Mutating a minibinder against a PqqD family protein

The target is a PqqD family protein from an Actinomycetes bacterium.

Target sequence: MPGVPDVRPNPEVVFRRLEDEGVLVHLGTNRIYSLNRTGARLWELVAAGHGRSEVKEEMLSEFDVTEQQLEREIETLVSSLLDEGLFTVASSR

Starting binder sequence: NPKNLSELYSDEDIEEMVERMMAMLKYGFGIGPLYAPGFELLSDEQQIEVADRLAIKYEEYMRAN

Predicted starting complex, target first:
């Protein structure tokens, strides 16, 4: 599908796990953020090189959510991470 | 971003930033900005230290509750 971006963590961003949650420090913008449980897991899966459908499949197995709810949450979170410069576009098709 | 001013921040200033951010973690949803005055002026190493201390304090909080 043309125009669907792959994402990756911005190399200027440092992640630290807080139990099952997380913290991101953007060293380029000097901002710091919290991630809840699902956000921290999504970050880790993307950082490990998983694509969007693999992230969805893994998270469906780990969290008590419907597929539709998870798809909406992933879409919203990825958009926010891109808007803040925490994710970058790795490639486009 | 004027990272050159990072030498003005003591260990106690960094700890105060960590305490303020810990309070904000109780109310965060999804992804949320954390805030403390002066964080943006810290060096990279000091900013990472803030994140490291947050992880330790959050773990201590979770173990106590």
């Amino acid at each position: 599908m043309p125009g669907v971006p792959d994402v990756r963590p911005n190399p200027e961003v440092v992640f630290r796990r807080l139990e099952d949650e997380g913290v991101l420090v953007h060293l380029g913008t000097n901002r710091i953020y919290s991630l809840n449980r699902t956000g921290a897991r999504l970050w880790e899966l993307v950082a490990a090189g998983h694509g969007r459908s693999e992230v969805k499949e893994e998270m469906l197995s780990e969290f008590d959510v419907t597929e539709q709810q998870l798809e909406r949450e992933i879409e919203t979170l990825v958009s926010s991470l891109l808007d803040e410069g925490l994710f970058t576009v790795a490639s486009s098709r | 971003n004027p990272k050159n001013l990072s030498e003005l921040y003591s260990d106690e200033d960094i700890e105060e930033m960590v305490e303020r951010m810990m309070a904000m973690l109780k109310y965060g949803f999804g992804i949320g900005p954390l805030y403390a005055p002066g964080f943006e002026l810290l060096s990279d190493e000091q900013q990472i230290e803030v994140a490291d201390r947050l992880a330790i304090k959050y773990e201590e909080y979770m173990r106590a509750n």

Every structure and binding outcome here is a prediction, with no measurement behind it.

Problem. The starting binder is the first parent, the design to beat. What happens with proline in place of Ser6 and asparagine in place of Tyr27?

Solution. Predicted affinity rises, and this variant becomes the parent. Neither loop position holds a lasting contact with the target before or after, so contacts do not explain the gain, and neither mutation can be credited alone.

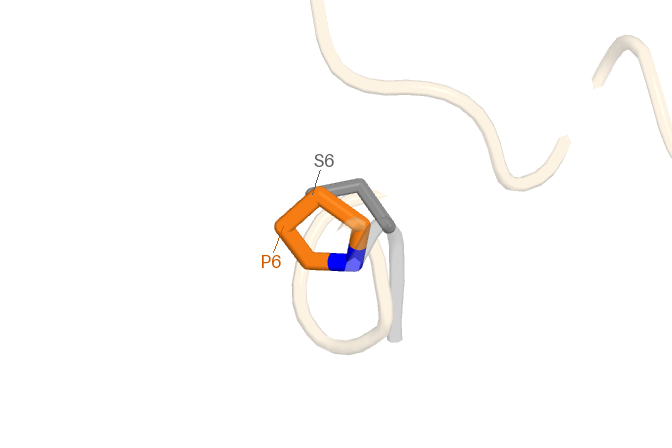
Proline in place of Ser6, with no target residue near enough to draw; close-ups show old side chains gray, new ones orange and target residues blue. In every panel, a dashed line is a polar contact in that particular model; the text goes by what most predictions agree on, which may be fewer bonds.

Problem. How does tyrosine in place of Val50, in the binder's second helix, fare?

Solution. It is predicted to destabilize the complex severely. Valine only grazes target Ile32, and the variant cannot be placed reliably on the target. There may be no room for a large ring.

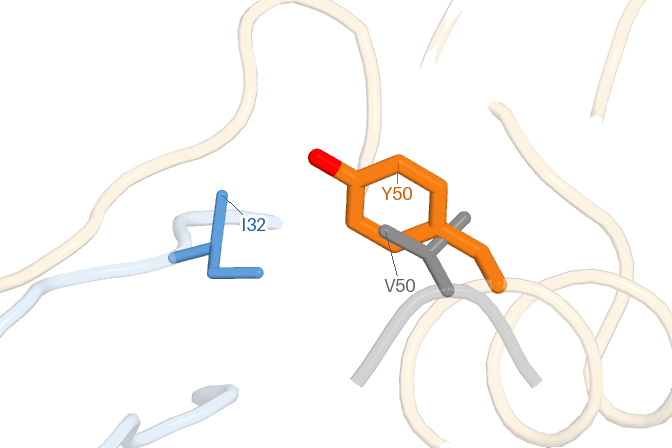
Tyrosine in place of Val50, overlaid on the parent's pose beside target Ile32.

Problem. What follows from proline in place of Leu25, in a binder loop?

Solution. The variant comes out ahead in the prediction and becomes the parent. Leucine rested against target Leu18, whereas the proline's backbone hydrogen-bonds to target Asn36. Binder Gly28 also bonds to that asparagine, binder Lys26 gains a salt bridge to target Glu21, and binder Met21 shifts from target Ile32 to Leu18. Proline restricts the backbone and may favor a loop shape worth more than the contacts given up.

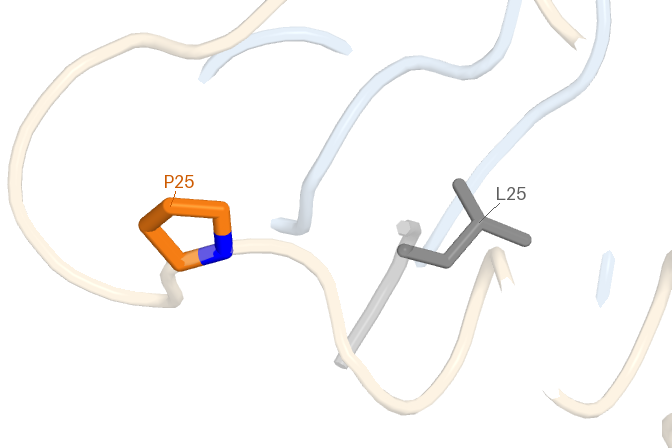
Proline in place of Leu25, with the old binder overlaid on the new pose.

Problem. What does tryptophan in place of Gln47 do in the second helix?

Solution. Predicted affinity falls sharply. Glutamine lies against target Asn30 and hydrogen-bonds to it, while tryptophan meets target Val25 instead. Binder Phe39 also loses target Val25, Asn30 and Arg31, suggesting that the bulky ring both removes a polar match and displaces a neighbor.

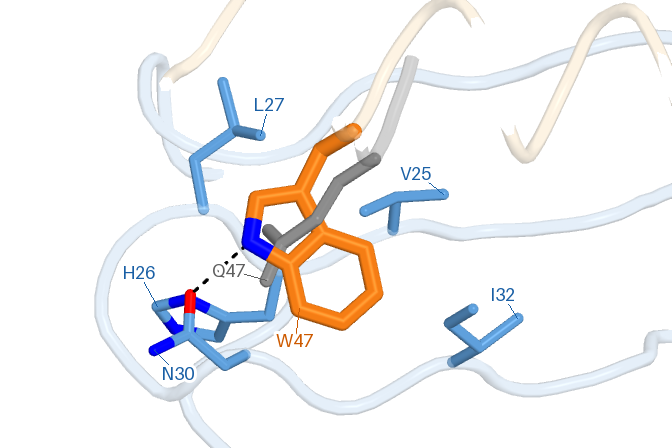
Tryptophan in place of Gln47, among target Val25, Leu27, Asn30 and Ile32.

Problem. How does the binder respond to phenylalanine in place of Leu34, a loop residue?

Solution. It is less likely to bind, by the model. Both residues touch target Ile32, Tyr33 and Ser34, but the backbone hydrogen bond to Ile32 disappears. The larger side chain may push the main chain away from this target strand.

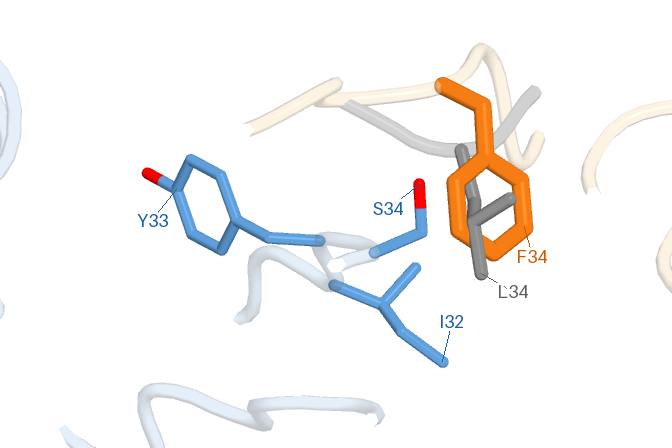
Phenylalanine in place of Leu34, beside target Ile32, Tyr33 and Ser34.

Problem. What comes of tryptophan in place of Tyr58, in the second helix?

Solution. The mutation is predicted to impair binding. Tyrosine contacts target Leu18, Glu19 and Glu21, hydrogen-bonding to the last. Tryptophan reaches target Ser34 but gives up Glu19 and the hydrogen bond, so tyrosine's hydroxyl probably suits this acidic edge.

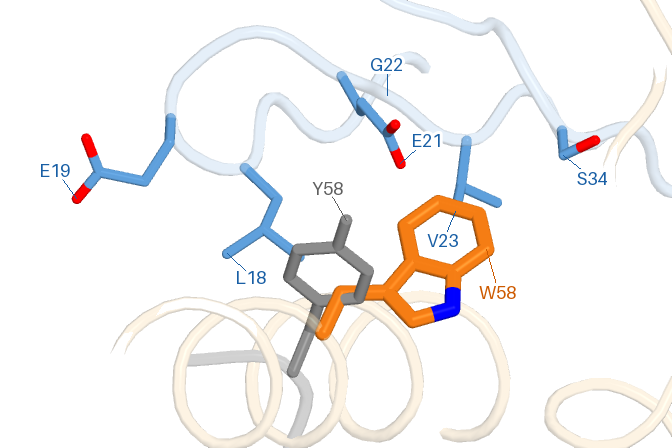
Tryptophan in place of Tyr58, near target Leu18, Glu19, Glu21 and Ser34.

Problem. What is the effect of arginine in place of Glu40, in a binder loop?

Solution. Predicted affinity is essentially unchanged, and the parent stays. Glutamate brushes target Asn30 and arginine sits more fully against it, but neither that nor the reversed charge seems to matter.

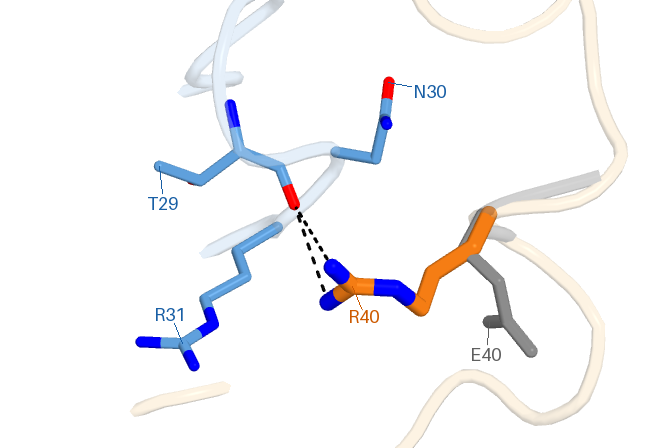
Arginine in place of Glu40, near target Thr29, Asn30 and Arg31.

Problem. How does leucine in place of Ala51, in the second helix, compare with the parent?

Solution. It comes out behind in the prediction. Alanine skims target Arg16, Val23 and Val25, and leucine presses against these and Val14. However, binder Ile48 loses target Val14 and Leu27, so the added bulk may come at a neighbor's expense.

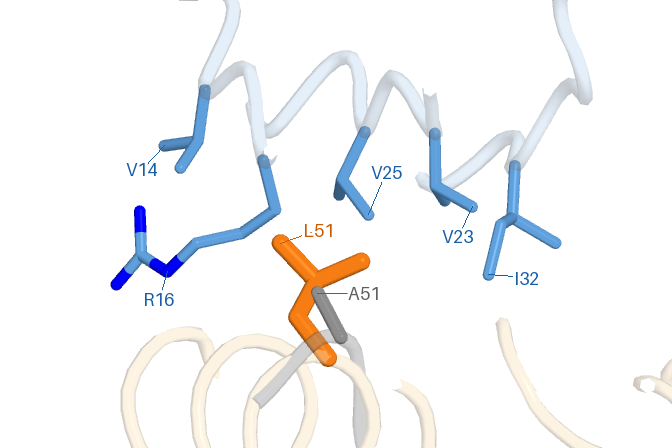
Leucine in place of Ala51, facing target Val14, Arg16, Val23 and Val25.

Problem. What happens with serine in place of Pro6 and leucine in place of Pro25?

Solution. The variant is far less likely to bind, by the model. Binder position 6 still makes no lasting target contact. The backbone bonds from binder residues 25 and 28 to target Asn36 vanish, as does the salt bridge from binder Lys26 to target Glu21. This fits Pro25 organizing the loop, although the two reversions are not separated here.

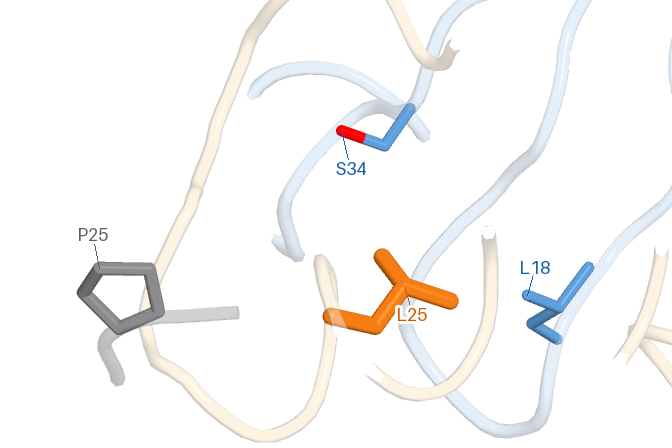
Leucine in place of Pro25, near target Leu18 and Ser34, with the old binder overlaid on the new pose.

Problem. What do aspartate in place of Phe39 and leucine in place of Glu40 do together?

Solution. They are predicted to impair binding greatly. Binder Phe39 nestles among target Val25, Asn30, Arg31 and Ile32, whereas neither new loop residue keeps hold of the target. A small charged group is probably a poor substitute on this partly hydrophobic patch, though the leucine may contribute.

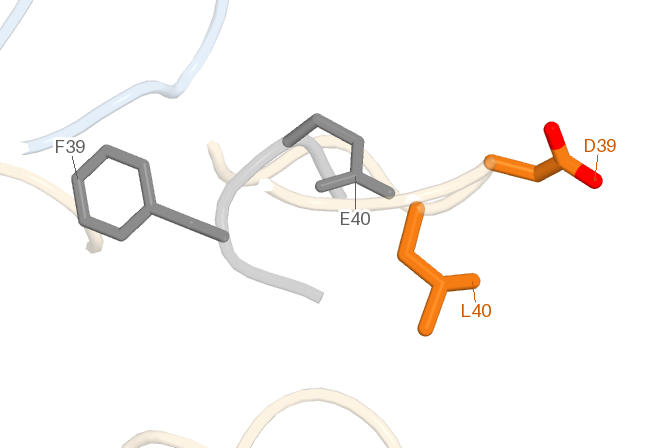
Aspartate in place of Phe39 and leucine in place of Glu40, with the old binder overlaid on the new pose.

Problem. How does a variant with arginine in place of Glu40 and alanine in place of Leu54 fare?

Solution. Predicted affinity falls. Binder position 40 still only brushes target Asn30. In the second helix, Leu54 leans on target Val23, while alanine merely grazes target Leu18. Since the arginine alone was neutral, lost hydrophobic packing at position 54 is the likely cause.

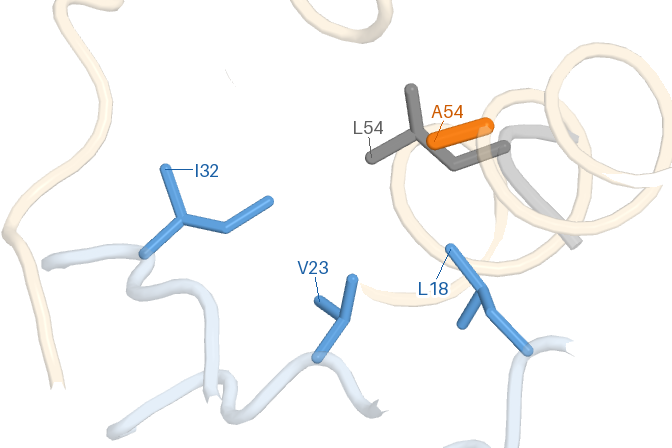
Alanine in place of Leu54, near target Leu18, Val23 and Ile32.

Problem. What results from proline in place of Glu59, in the second helix?

Solution. It is predicted to destabilize the complex. Glutamate sits near the like charge of target Glu19, and proline touches that residue without repulsion. But proline tends to disrupt helices, which may outweigh the relief. Binder Gly28 also loses its bonds to target Asn36 and Thr38.

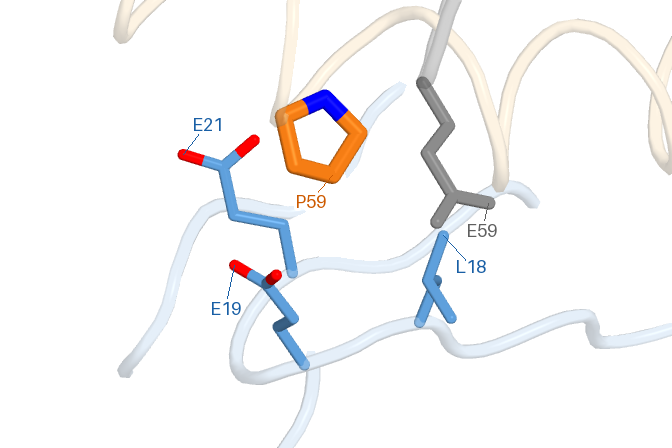
Proline in place of Glu59, near target Leu18, Glu19 and Glu21, with the old binder overlaid on the new pose.

Problem. What does serine in place of Phe29, in a binder loop, do?

Solution. The variant is about level in the prediction and is not carried forward. Phenylalanine contacts target Thr38, Met59, Leu70, Glu73 and Leu77, while serine hardly reaches Leu77, and nearby backbone bonds to the target are lost too. The contacts do not explain this tolerance.

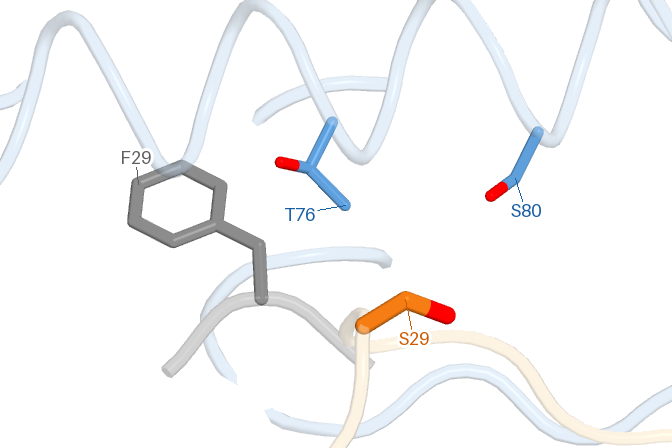
Serine in place of Phe29, near target Thr76 and Ser80, with the old binder overlaid on the new pose.

Problem. What follows from tryptophan in place of Phe39 and methionine in place of Ala55?

Solution. Predicted affinity drops steeply. Tryptophan gains a hydrogen bond to the backbone of target Asn30 but loses Arg31. Methionine, in the second helix, keeps target Leu18 and adds Arg16. Meanwhile binder Gln47 and Ile48 lose packing against target Asn30 and Leu27, respectively. Crowding is plausible, but either mutation could be responsible.

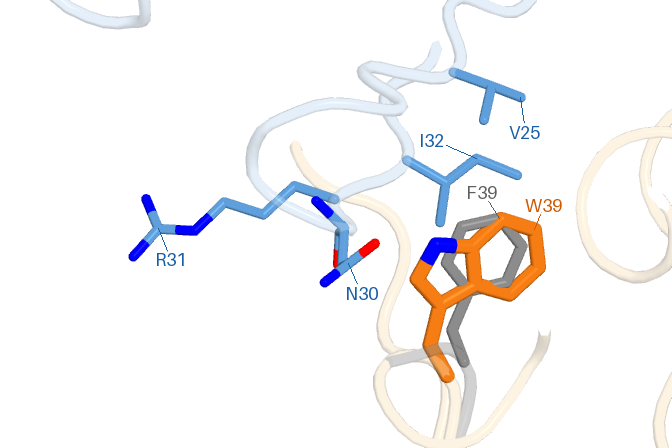
Tryptophan in place of Phe39, among target Val25, Asn30, Arg31 and Ile32.

Problem. How do leucine in place of Glu40 and glycine in place of Asp52 affect the binder?

Solution. It comes out far behind in the prediction, with no dependable placement on the target. In the parent, Asp52 forms a salt bridge with target Arg16, while Glu40 only skims target Asn30. Glycine removes that charge pairing and may loosen the second helix, making it the likelier cause, though it is not tested alone.

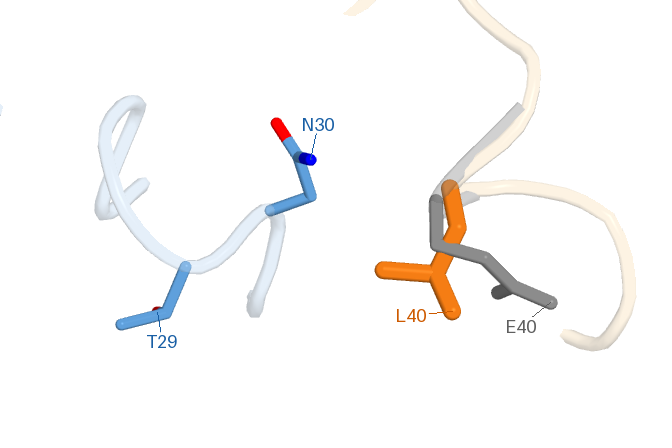
Leucine in place of Glu40, near target Thr29 and Asn30.

Problem. What happens with glutamine in place of Phe39 and aspartate in place of Glu59?

Solution. The pair is predicted to destabilize the complex strongly. Glutamine abandons the ring's patch around target Val25 and Ile32, and aspartate no longer stays near target Glu19. Binder Tyr35 gains contacts with target Asn30 and Ile32, apparently without compensating. Loss of the ring is again suspected but not isolated.

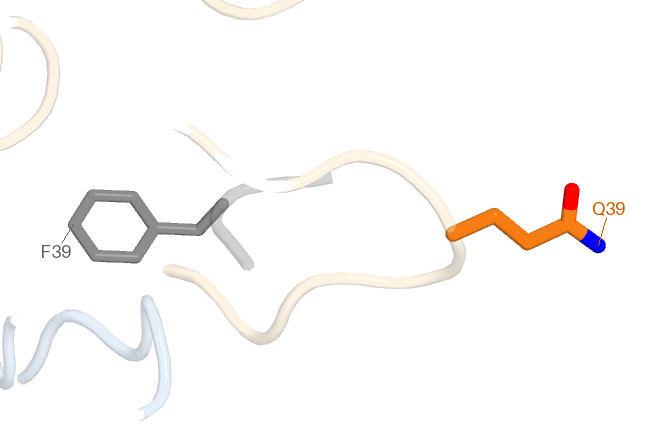
Glutamine in place of Phe39, with the old binder overlaid on the new pose.

Problem. What is the effect of leucine in place of Tyr58?

Solution. The variant is less likely to bind, by the model. Leucine retains target Leu18 but loses Glu19 and Glu21, including the hydrogen bond. As with tryptophan, hydrophobic contact alone seems unable to replace tyrosine.

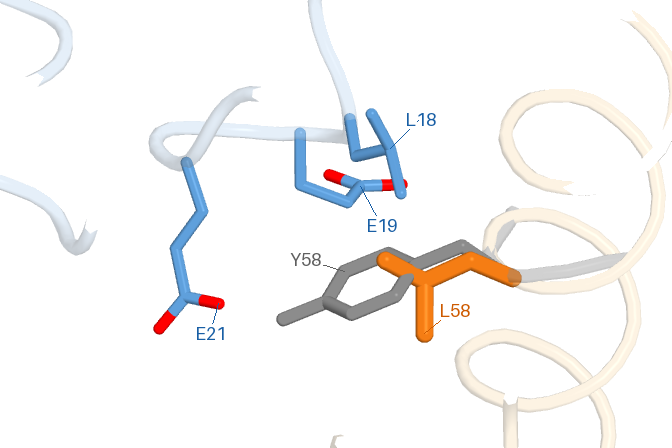
Leucine in place of Tyr58, beside target Leu18, Glu19 and Glu21.

The best design carries proline in place of Ser6, proline in place of Leu25 and asparagine in place of Tyr27. Its predicted affinity is far above that of the starting binder, and its interface is modelled with confidence.

Final sequence: NPKNLPELYSDEDIEEMVERMMAMPKNGFGIGPLYAPGFELLSDEQQIEVADRLAIKYEEYMRAN

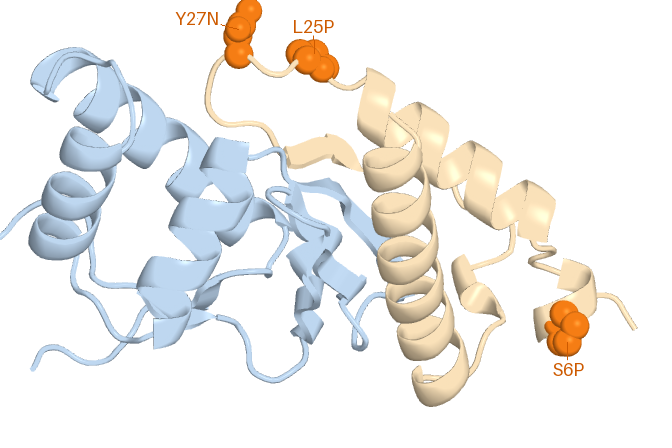
The final complex, with the target pale blue, the binder pale orange and the mutated side chains as orange spheres.

The predictions favor a binder whose Gly30, Gly32 and Leu34 pair backbone to backbone with target Asn36, Ser34 and Ile32. Proline at binder position 25 appears to set up the preceding loop, with Lys26 facing target Glu21. Elsewhere on the binder, they favor glutamine at 47 for target Asn30, leucine at 54 for target Val23, and tyrosine at 58 for target Leu18 and Glu21. Paired mutations also suggest keeping phenylalanine at 39 against target Val25 and Ile32, and an acidic residue at 52 opposite target Arg16.

The binder tolerates arginine at 40 and serine at 29 without predicted gain. The predictions disfavor proline at 59 and the larger side chains tried at 34, 47, 50 and 51, even where these add contacts of their own.